Side-chain changes in an antibody Fv directed at a Bacillaceae PEGA domain-containing protein

The Fv covered a surface of strands and adjoining loops on a PEGA domain-containing protein from Bacillaceae. This surface combined exposed phenylalanines with an aspartate, a histidine, a basic lysine and arginine pair, and a small aliphatic patch.

Target sequence: MIDTAYVEIKCARELYAASRKYRVFINDHFVGSLKRRQKMTIEVPAGTHKLFATNDASFTETLELSIQEGDKVSYQLKGCRDKSLSFTKILAI

Starting Fv: VH: QVQLVQSGAEVKKPGSSVKVSCKASGGRFEFYIYSWVRQAPGQGLEYLGYILLISGSLNYNEKFKGRVTITADKSTSTAYMELSSLRSEDTAVYYCAREDPSDEEPSEDGFVWGQGTMVTVSS VL: DVVMTQSPLSLPVTLGQPASISCRSSQSVLTFFGTIYLNWFQQRPGQSPRRLIYKVSNRDSGVPDRFSGSGSGTDFTLKISRVEAEDVGVYYCMQISFLTYTFGQGTKLEIK

This is the structural model for those sequences.
């Protein structure tokens, strides 16, 4: 059994780059869509992963995540004033 | 309307290298997976690897590790595959393909193939 | 690595009759997030391949509704409800599981 971890992505309520849907990718695979104020939690194997998202006009930087067994990492996805998309890490505890 | 246009046929000697180009039209080049697949005469399809610029990913079929190099140039919307140390067994048609990594339905052109490039390796 | 095995490898079919092509994976191709990336491609004589089906059962744009895909676990099937002359060619399944792409050997469909 592979040791698992979790990636949580929360979609912000952003006034600057409002979009109807944000598509989320882990390791180049589409894993789901988020609308404003929604969240998703994705189970992944422990190890290194790549994360990016897009709203069809822009995309985030690609984050490289190193996640250990049992970890949960959380990011907020939002649009910025310059029309870019970004992830901001949410610190637990 | 997406089109992938590959470079022309090549005849190469054993031990040399070949670099095949694949120019994409339409869409946002860096958002798509560009993969390379070959087909020897009378044989099936064989995956070589892919590149995705937005994630920085490069993935190679382990069978070809060390001989295949895949690159892309966003400014010209062109993907490249280079195969080194050519052998007669590398004689094949080489295809590029563009894959939309999104699984949204209905997709217009979620997986598009180039016309193929014949590479002949002969002594 | 995952091996994809197709059967039959040669499939002569009478015009207007159904056809069925099997694709079996050597291990589960279910991704850890619950999606199966199992595709079917058609390659007509002298042409580049064309995707027919993605994610097991979704028809690509412009693909006739006589083509359907199904399956789960390790067993997948492409069906053509009524074979037409233009369906002659080689059919390939392909799986994508976590950075790995694998084709089946191909099934050559011919009108007999």

All structures and binding outcomes described here came from computation, and none was measured. Residues were numbered sequentially along each chain, without an antibody numbering scheme. Fv residues are marked heavy or light, and all others belong to the target. Each design was made from, and compared with, the best one up to that point, termed the baseline.

Carrying heavy E104D, the Fv was predicted to bind more strongly than the starting design. This CDR-H3 residue kept its salt bridges to target Lys21 and Arg23 and now also rested against Phe30. The shorter side chain may have seated the negative charge more snugly at the basic patch. The change was carried forward.

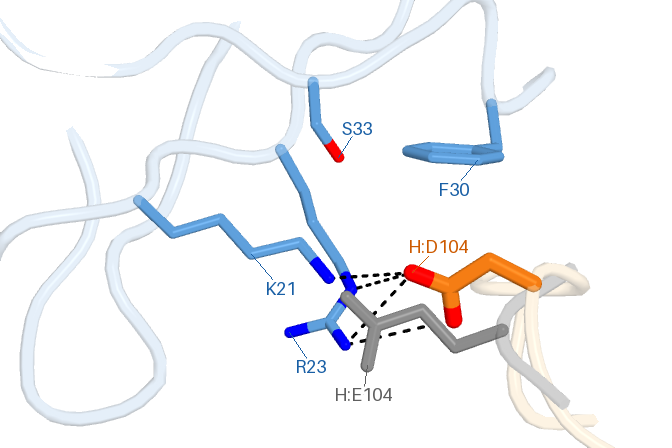
Heavy E104D, with the old side chain in gray, the new one in orange, and target Lys21, Arg23, Phe30 and Ser33 in blue. In every panel, a dashed line is a polar contact in that particular model; the description keeps to bonds found in a majority of the models.

Light Y101R, set against the baseline, had the advantage in predicted binding. Neither side chain made a lasting target contact from this CDR-L3 position, and heavy Phe31 lost a contact with target Phe52, so the contacts did not explain the gain. The change was retained.

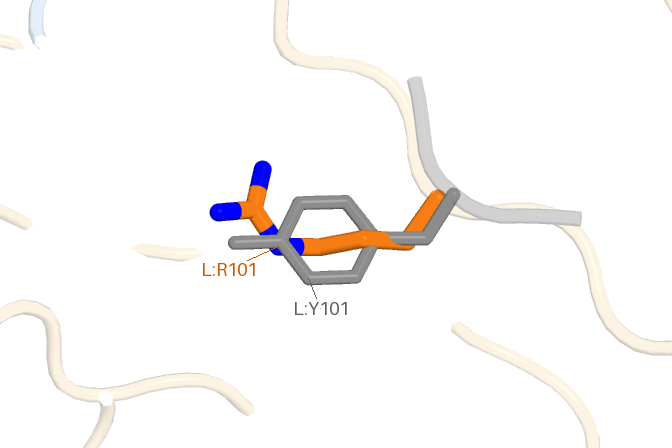
Light Y101R, with no target residue near enough to be drawn.

Heavy L52F + heavy G110S + light F98H counted as a gain in modelled binding. In CDR-H2, heavy Phe52 lay against target Asp28 and Phe52, as the leucine had. Heavy position 110 made no stable contact in either form, and light position 98 lost a glancing one with His29. Elsewhere, light Ile96 and light Ser97 gained backbone hydrogen bonds to His29, heavy Ser102 met Arg23, and heavy Ser55 lost its backbone bond to Lys50. No single change could be credited, and all three entered the baseline.

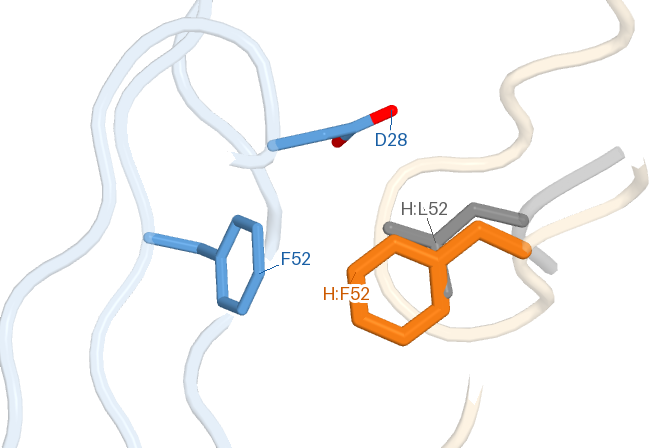
Heavy L52F beside target Asp28 and Phe52.

With heavy F52H, the predicted interaction was weaker than that of the baseline. Histidine still touched target Asp28 and Phe52 and added a hydrogen bond to Asp28. That bond apparently did not make up for placing a smaller, more polar ring against the target phenylalanine. Heavy Phe52 was kept.

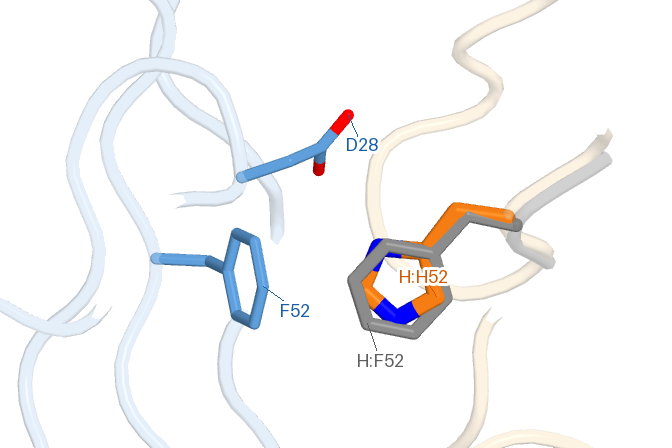
Heavy F52H beside target Asp28 and Phe52.

Between heavy I33R + heavy I54V + light S97G and the baseline, predicted binding favored the baseline. In CDR-H1, heavy Arg33 turned a marginal contact with target Asp28 into a hydrogen bond to its backbone. Heavy Val54 stayed against target Phe52 and Phe59 but lacked the isoleucine's backbone bond to Thr62, and both CDR-L3 backbone bonds to His29 disappeared. This design alone could not show which change was responsible, and it was set aside.

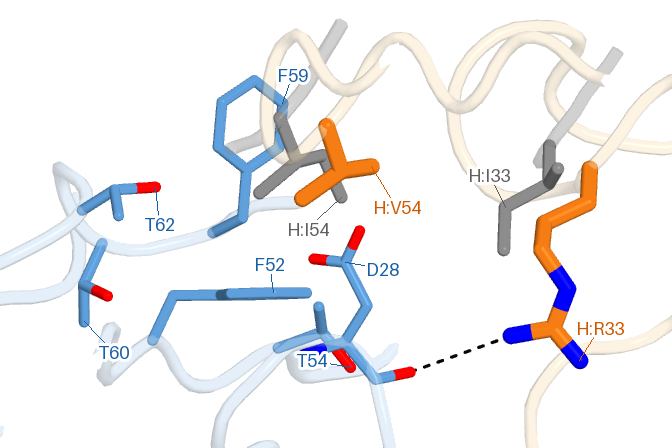
Heavy I54V and heavy I33R with target Asp28, Phe52, Phe59 and Thr62.

Light F32L amounted to a loss in computed binding. The CDR-L1 phenylalanine had spanned target Ile26, Val44 and Pro45, whereas leucine reached only Pro45. Light Tyr37 also lost its hydrogen bond to the Phe30 backbone. Leucine was probably too small to cover this aliphatic patch, and it was not adopted.

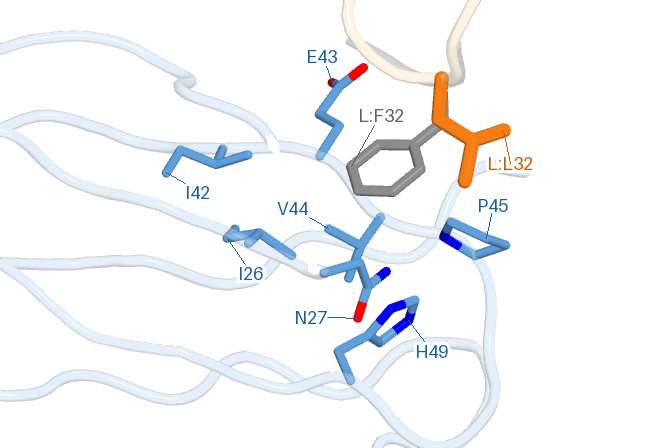
Light F32L at the target surface around Ile26, Val44 and Pro45.

An Fv bearing heavy F31N formed a weaker modelled interaction than the baseline did. The CDR-H1 phenylalanine had nestled among target Thr54, Ala57, Ser58 and Phe59, while asparagine only grazed Phe59. This loop appeared to need more nonpolar surface than a short amide could offer, and the phenylalanine stayed.

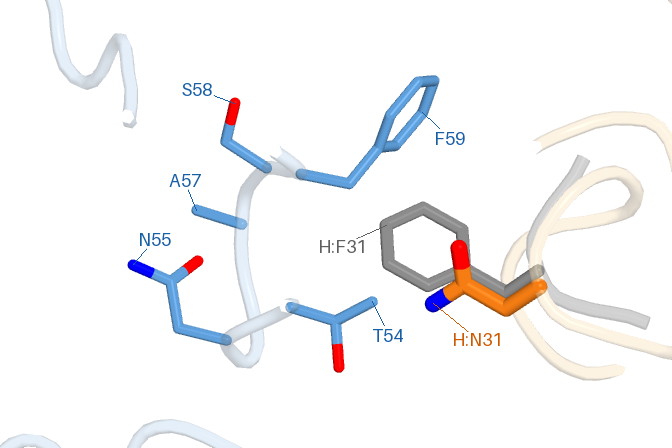
Heavy F31N with target Thr54, Ala57, Ser58 and Phe59.

When heavy S57M was compared with the baseline, the advantage in predicted binding went to the baseline. The CDR-H2 serine had hydrogen-bonded to target Asp28 and Lys50. Methionine touched both but bonded to neither, suggesting that these charged groups were better served by a hydroxyl than by nonpolar bulk. The change was dropped.

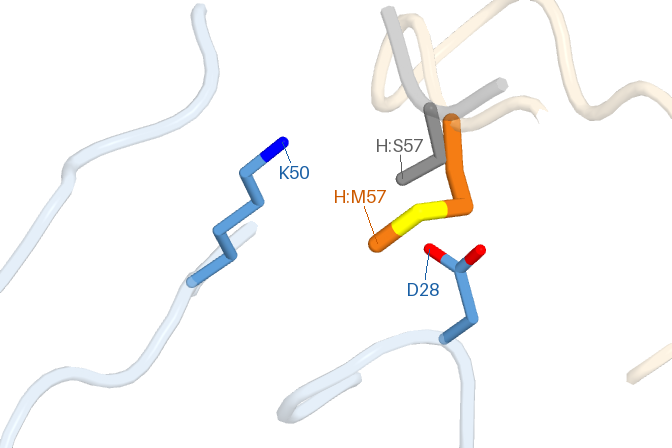
Heavy S57M beside target Asp28 and Lys50.

Heavy F52N was a setback for predicted binding and was not kept. Asparagine gained a hydrogen bond to target Asp28 but gave up the contact with target Phe52. Nearby, heavy Ser57 lost its bond to Asp28 and heavy Ile54 its backbone bond to Thr62. As with histidine, a polar bond seemed a poor exchange for the phenyl ring.

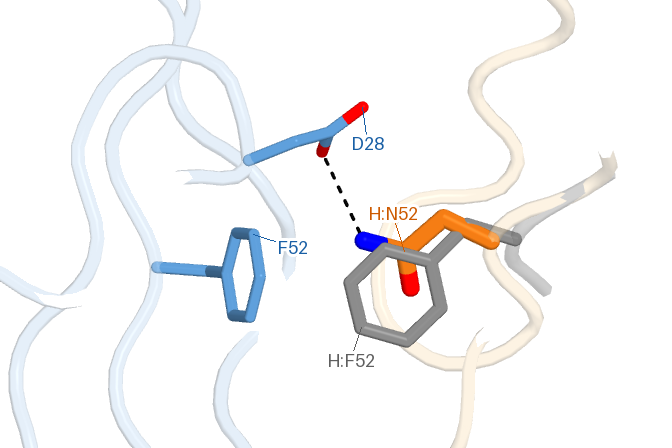
Heavy F52N beside target Asp28 and Phe52.

Carrying heavy F52L + heavy D104E + light H98F, the Fv was expected to bind far more weakly than the baseline. All three changes restored starting residues. Heavy Leu52 no longer reached target Phe52, heavy Glu104 bridged to Lys21 and bonded to Ser33 but missed Arg23, and light Phe98 leaned on His29. The result agreed with the earlier gains without apportioning them, and the reversions were discarded.

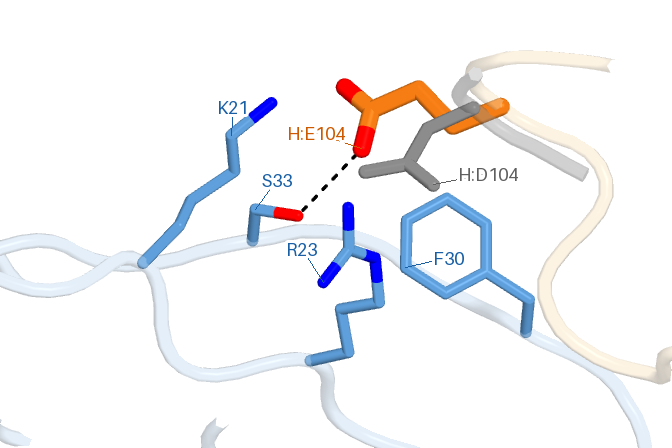
Heavy D104E with target Lys21, Arg23, Phe30 and Ser33.

Heavy Y50T + heavy S55Y + heavy P101L trailed the baseline by a wide margin in computed binding and was rejected. In the baseline, heavy Tyr50 and heavy Ser55 both hydrogen-bonded to target Asp28, and heavy Pro101 sat against Phe25. The new design could not be placed reliably on the target, so its contacts were unknown. Disruption around Asp28 was plausible but remained conjecture.

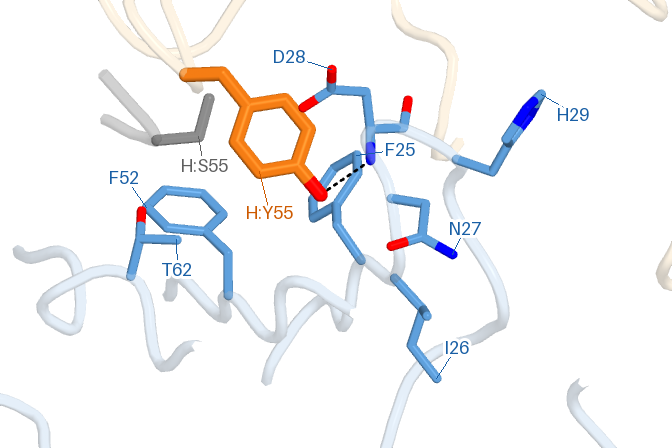
Heavy S55Y with target residues including Phe25, Asp28, Phe52 and Thr62.

Light I96T was roughly neutral for predicted binding. Both residues bonded to target His29 through the CDR-L3 backbone, which probably explained why the side chain mattered little. The baseline kept its isoleucine.

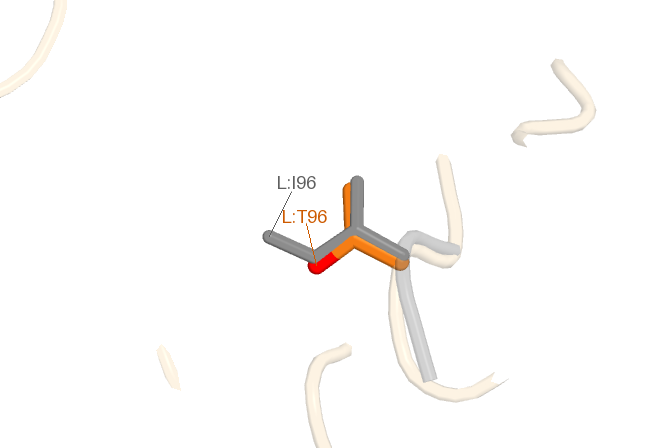
Light I96T, with no target residue near enough to be drawn.

With heavy F31M + heavy D104A + light S97M, the modelled interaction was much weaker than that of the baseline. Heavy Met31 touched target Asp56 and Phe59 but left Thr54, Ala57 and Ser58, and light Met97 only brushed His29. Heavy Ala104 held no lasting contact, and the salt bridges to Lys21 and Arg23 vanished both there and at neighboring heavy Glu105. Leaving the basic patch unpaired was a likely contributor, though its effect was not isolated. None of the changes was retained.

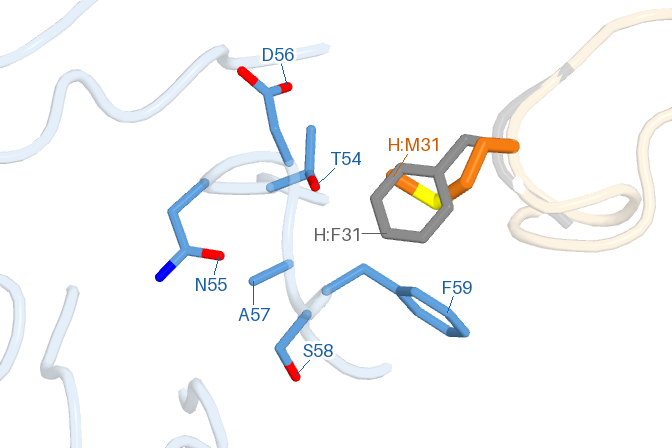
Heavy F31M beside the target segment from Thr54 to Phe59.

Set against heavy D104Y, the baseline held the advantage in predicted binding. Tyrosine lay along target Arg23 but could form neither salt bridge, and heavy Glu105 lost its bridge to Lys21. Aromatic contact appeared not to substitute for negative charge here, and the aspartate remained.

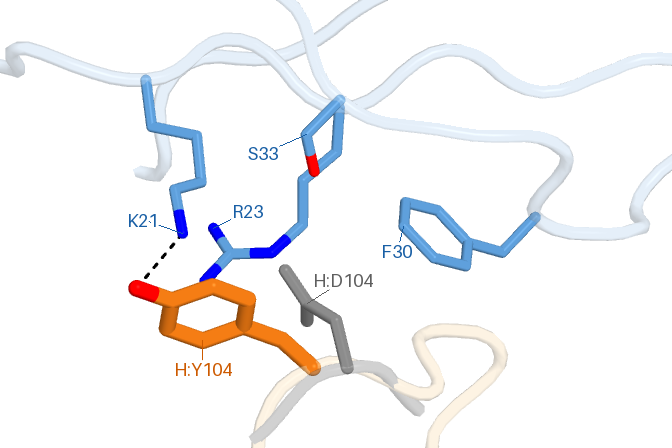
Heavy D104Y with target Lys21, Arg23, Phe30 and Ser33.

Heavy D103V counted as a large loss in computed binding and was discarded. Aspartate and valine each merely skimmed target Phe30, so direct contacts did not account for the result. However, heavy Asp104 lost its close fit against Arg23, and heavy Glu105 lost its bridge to Lys21. Heavy Asp103 may have supported the shape of CDR-H3 or added to its attraction for the basic patch.

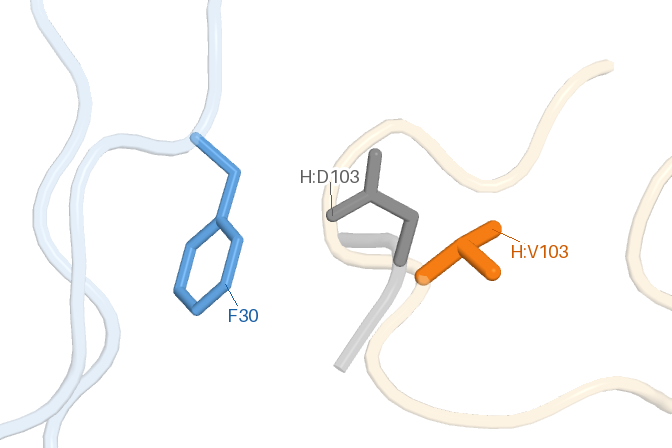
Heavy D103V near target Phe30.

An Fv bearing heavy I54N + heavy S55Q + light L99Q was predicted to hold the target far less tightly than the baseline. Heavy Asn54 kept target Phe59 but lost target Phe52 and the backbone bond to Thr62. Heavy Gln55 bonded to Thr62 in place of Asp28, and light position 99 stayed peripheral. The two CDR-H2 changes were the likelier causes, since they removed both nonpolar and polar contacts, but their effects could not be separated. The baseline stood.

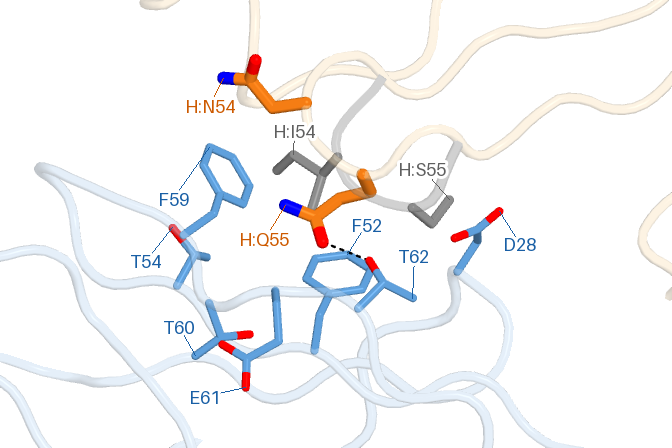
Heavy S55Q and heavy I54N with target Asp28, Phe52, Phe59 and Thr62.

Between heavy Y50N + heavy D104Y + light S97Y and the baseline, modelled binding favored the baseline. Heavy Asn50 lacked the tyrosine's hydrogen bond to target Asp28, heavy Tyr104 offered a hydrogen bond to Lys21 in place of the salt bridges, and light Tyr97 lost the backbone bond to His29. Heavy D104Y had been unfavorable alone, so the cost of the other two changes was uncertain. The design was not carried forward.

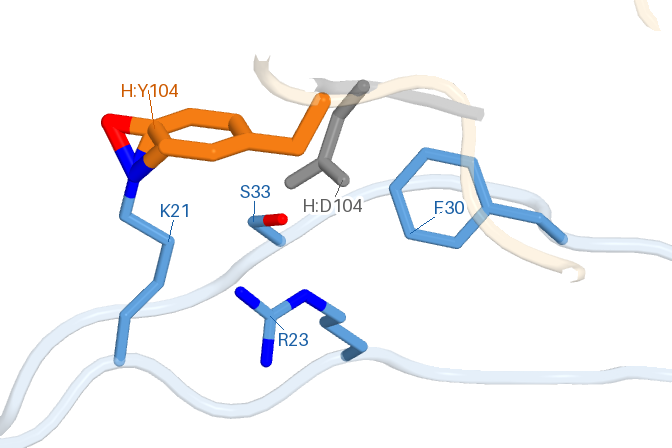
Heavy D104Y with target Lys21, Arg23, Phe30 and Ser33.

Light S97G on its own was about neutral for predicted binding and was not adopted. The backbone bonds from light positions 96 and 97 to target His29 were both lost, while heavy Ser102 shifted from Arg23 to Phe30. Those bonds therefore seemed dispensable, which pointed to heavy I33R, heavy I54V or both as the source of the earlier loss in combination with this change.

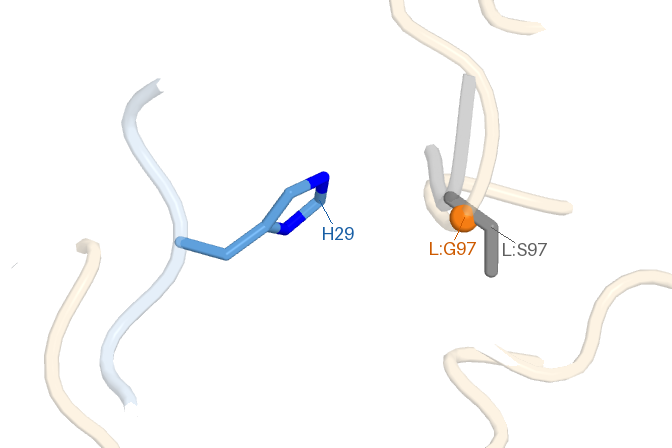
Light S97G beside target His29.

The best design overall carried heavy L52F + heavy E104D + heavy G110S + light F98H + light Y101R. It was predicted to bind far better than the starting Fv, and its interface was modelled with confidence.

Final Fv: VH: QVQLVQSGAEVKKPGSSVKVSCKASGGRFEFYIYSWVRQAPGQGLEYLGYIFLISGSLNYNEKFKGRVTITADKSTSTAYMELSSLRSEDTAVYYCAREDPSDDEPSEDSFVWGQGTMVTVSS VL: DVVMTQSPLSLPVTLGQPASISCRSSQSVLTFFGTIYLNWFQQRPGQSPRRLIYKVSNRDSGVPDRFSGSGSGTDFTLKISRVEAEDVGVYYCMQISHLTRTFGQGTKLEIK

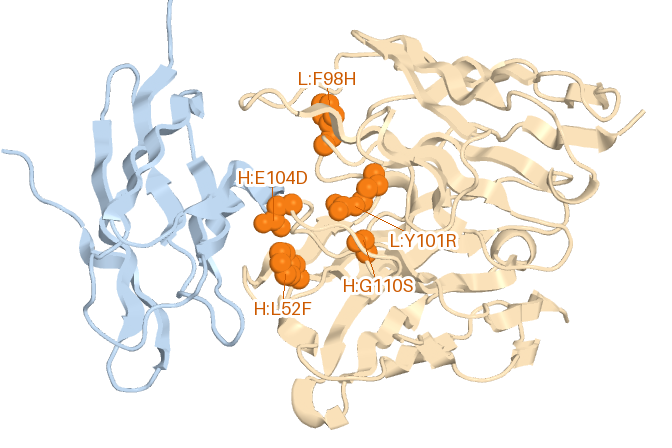
The whole final complex, with the target in pale blue, the Fv in pale orange, and the side chains that differ from the start as orange spheres.

Taken together, the predictions favored an acidic CDR-H3 facing target Lys21 and Arg23, with heavy Asp104 and heavy Glu105 forming the salt bridges and heavy Asp103 apparently helping indirectly. They favored phenylalanine at heavy position 31 against the loop ending in Phe59, at heavy position 52 against target Phe52, and at light position 32 over Ile26, Val44 and Pro45. Around Asp28, the preferred design offered hydroxyl groups from heavy Tyr50, heavy Ser55 and heavy Ser57, with nonpolar heavy Ile54 alongside, although only heavy Ser57 among these was tested alone. Light Arg101 was favored without an evident contact, while light positions 96 and 97 tolerated threonine and glycine, respectively. The predictions argued against removing negative charge from CDR-H3, replacing those three phenylalanines with smaller or more polar residues even for an added hydrogen bond, and trading the serine at Asp28 and Lys50 for nonpolar bulk.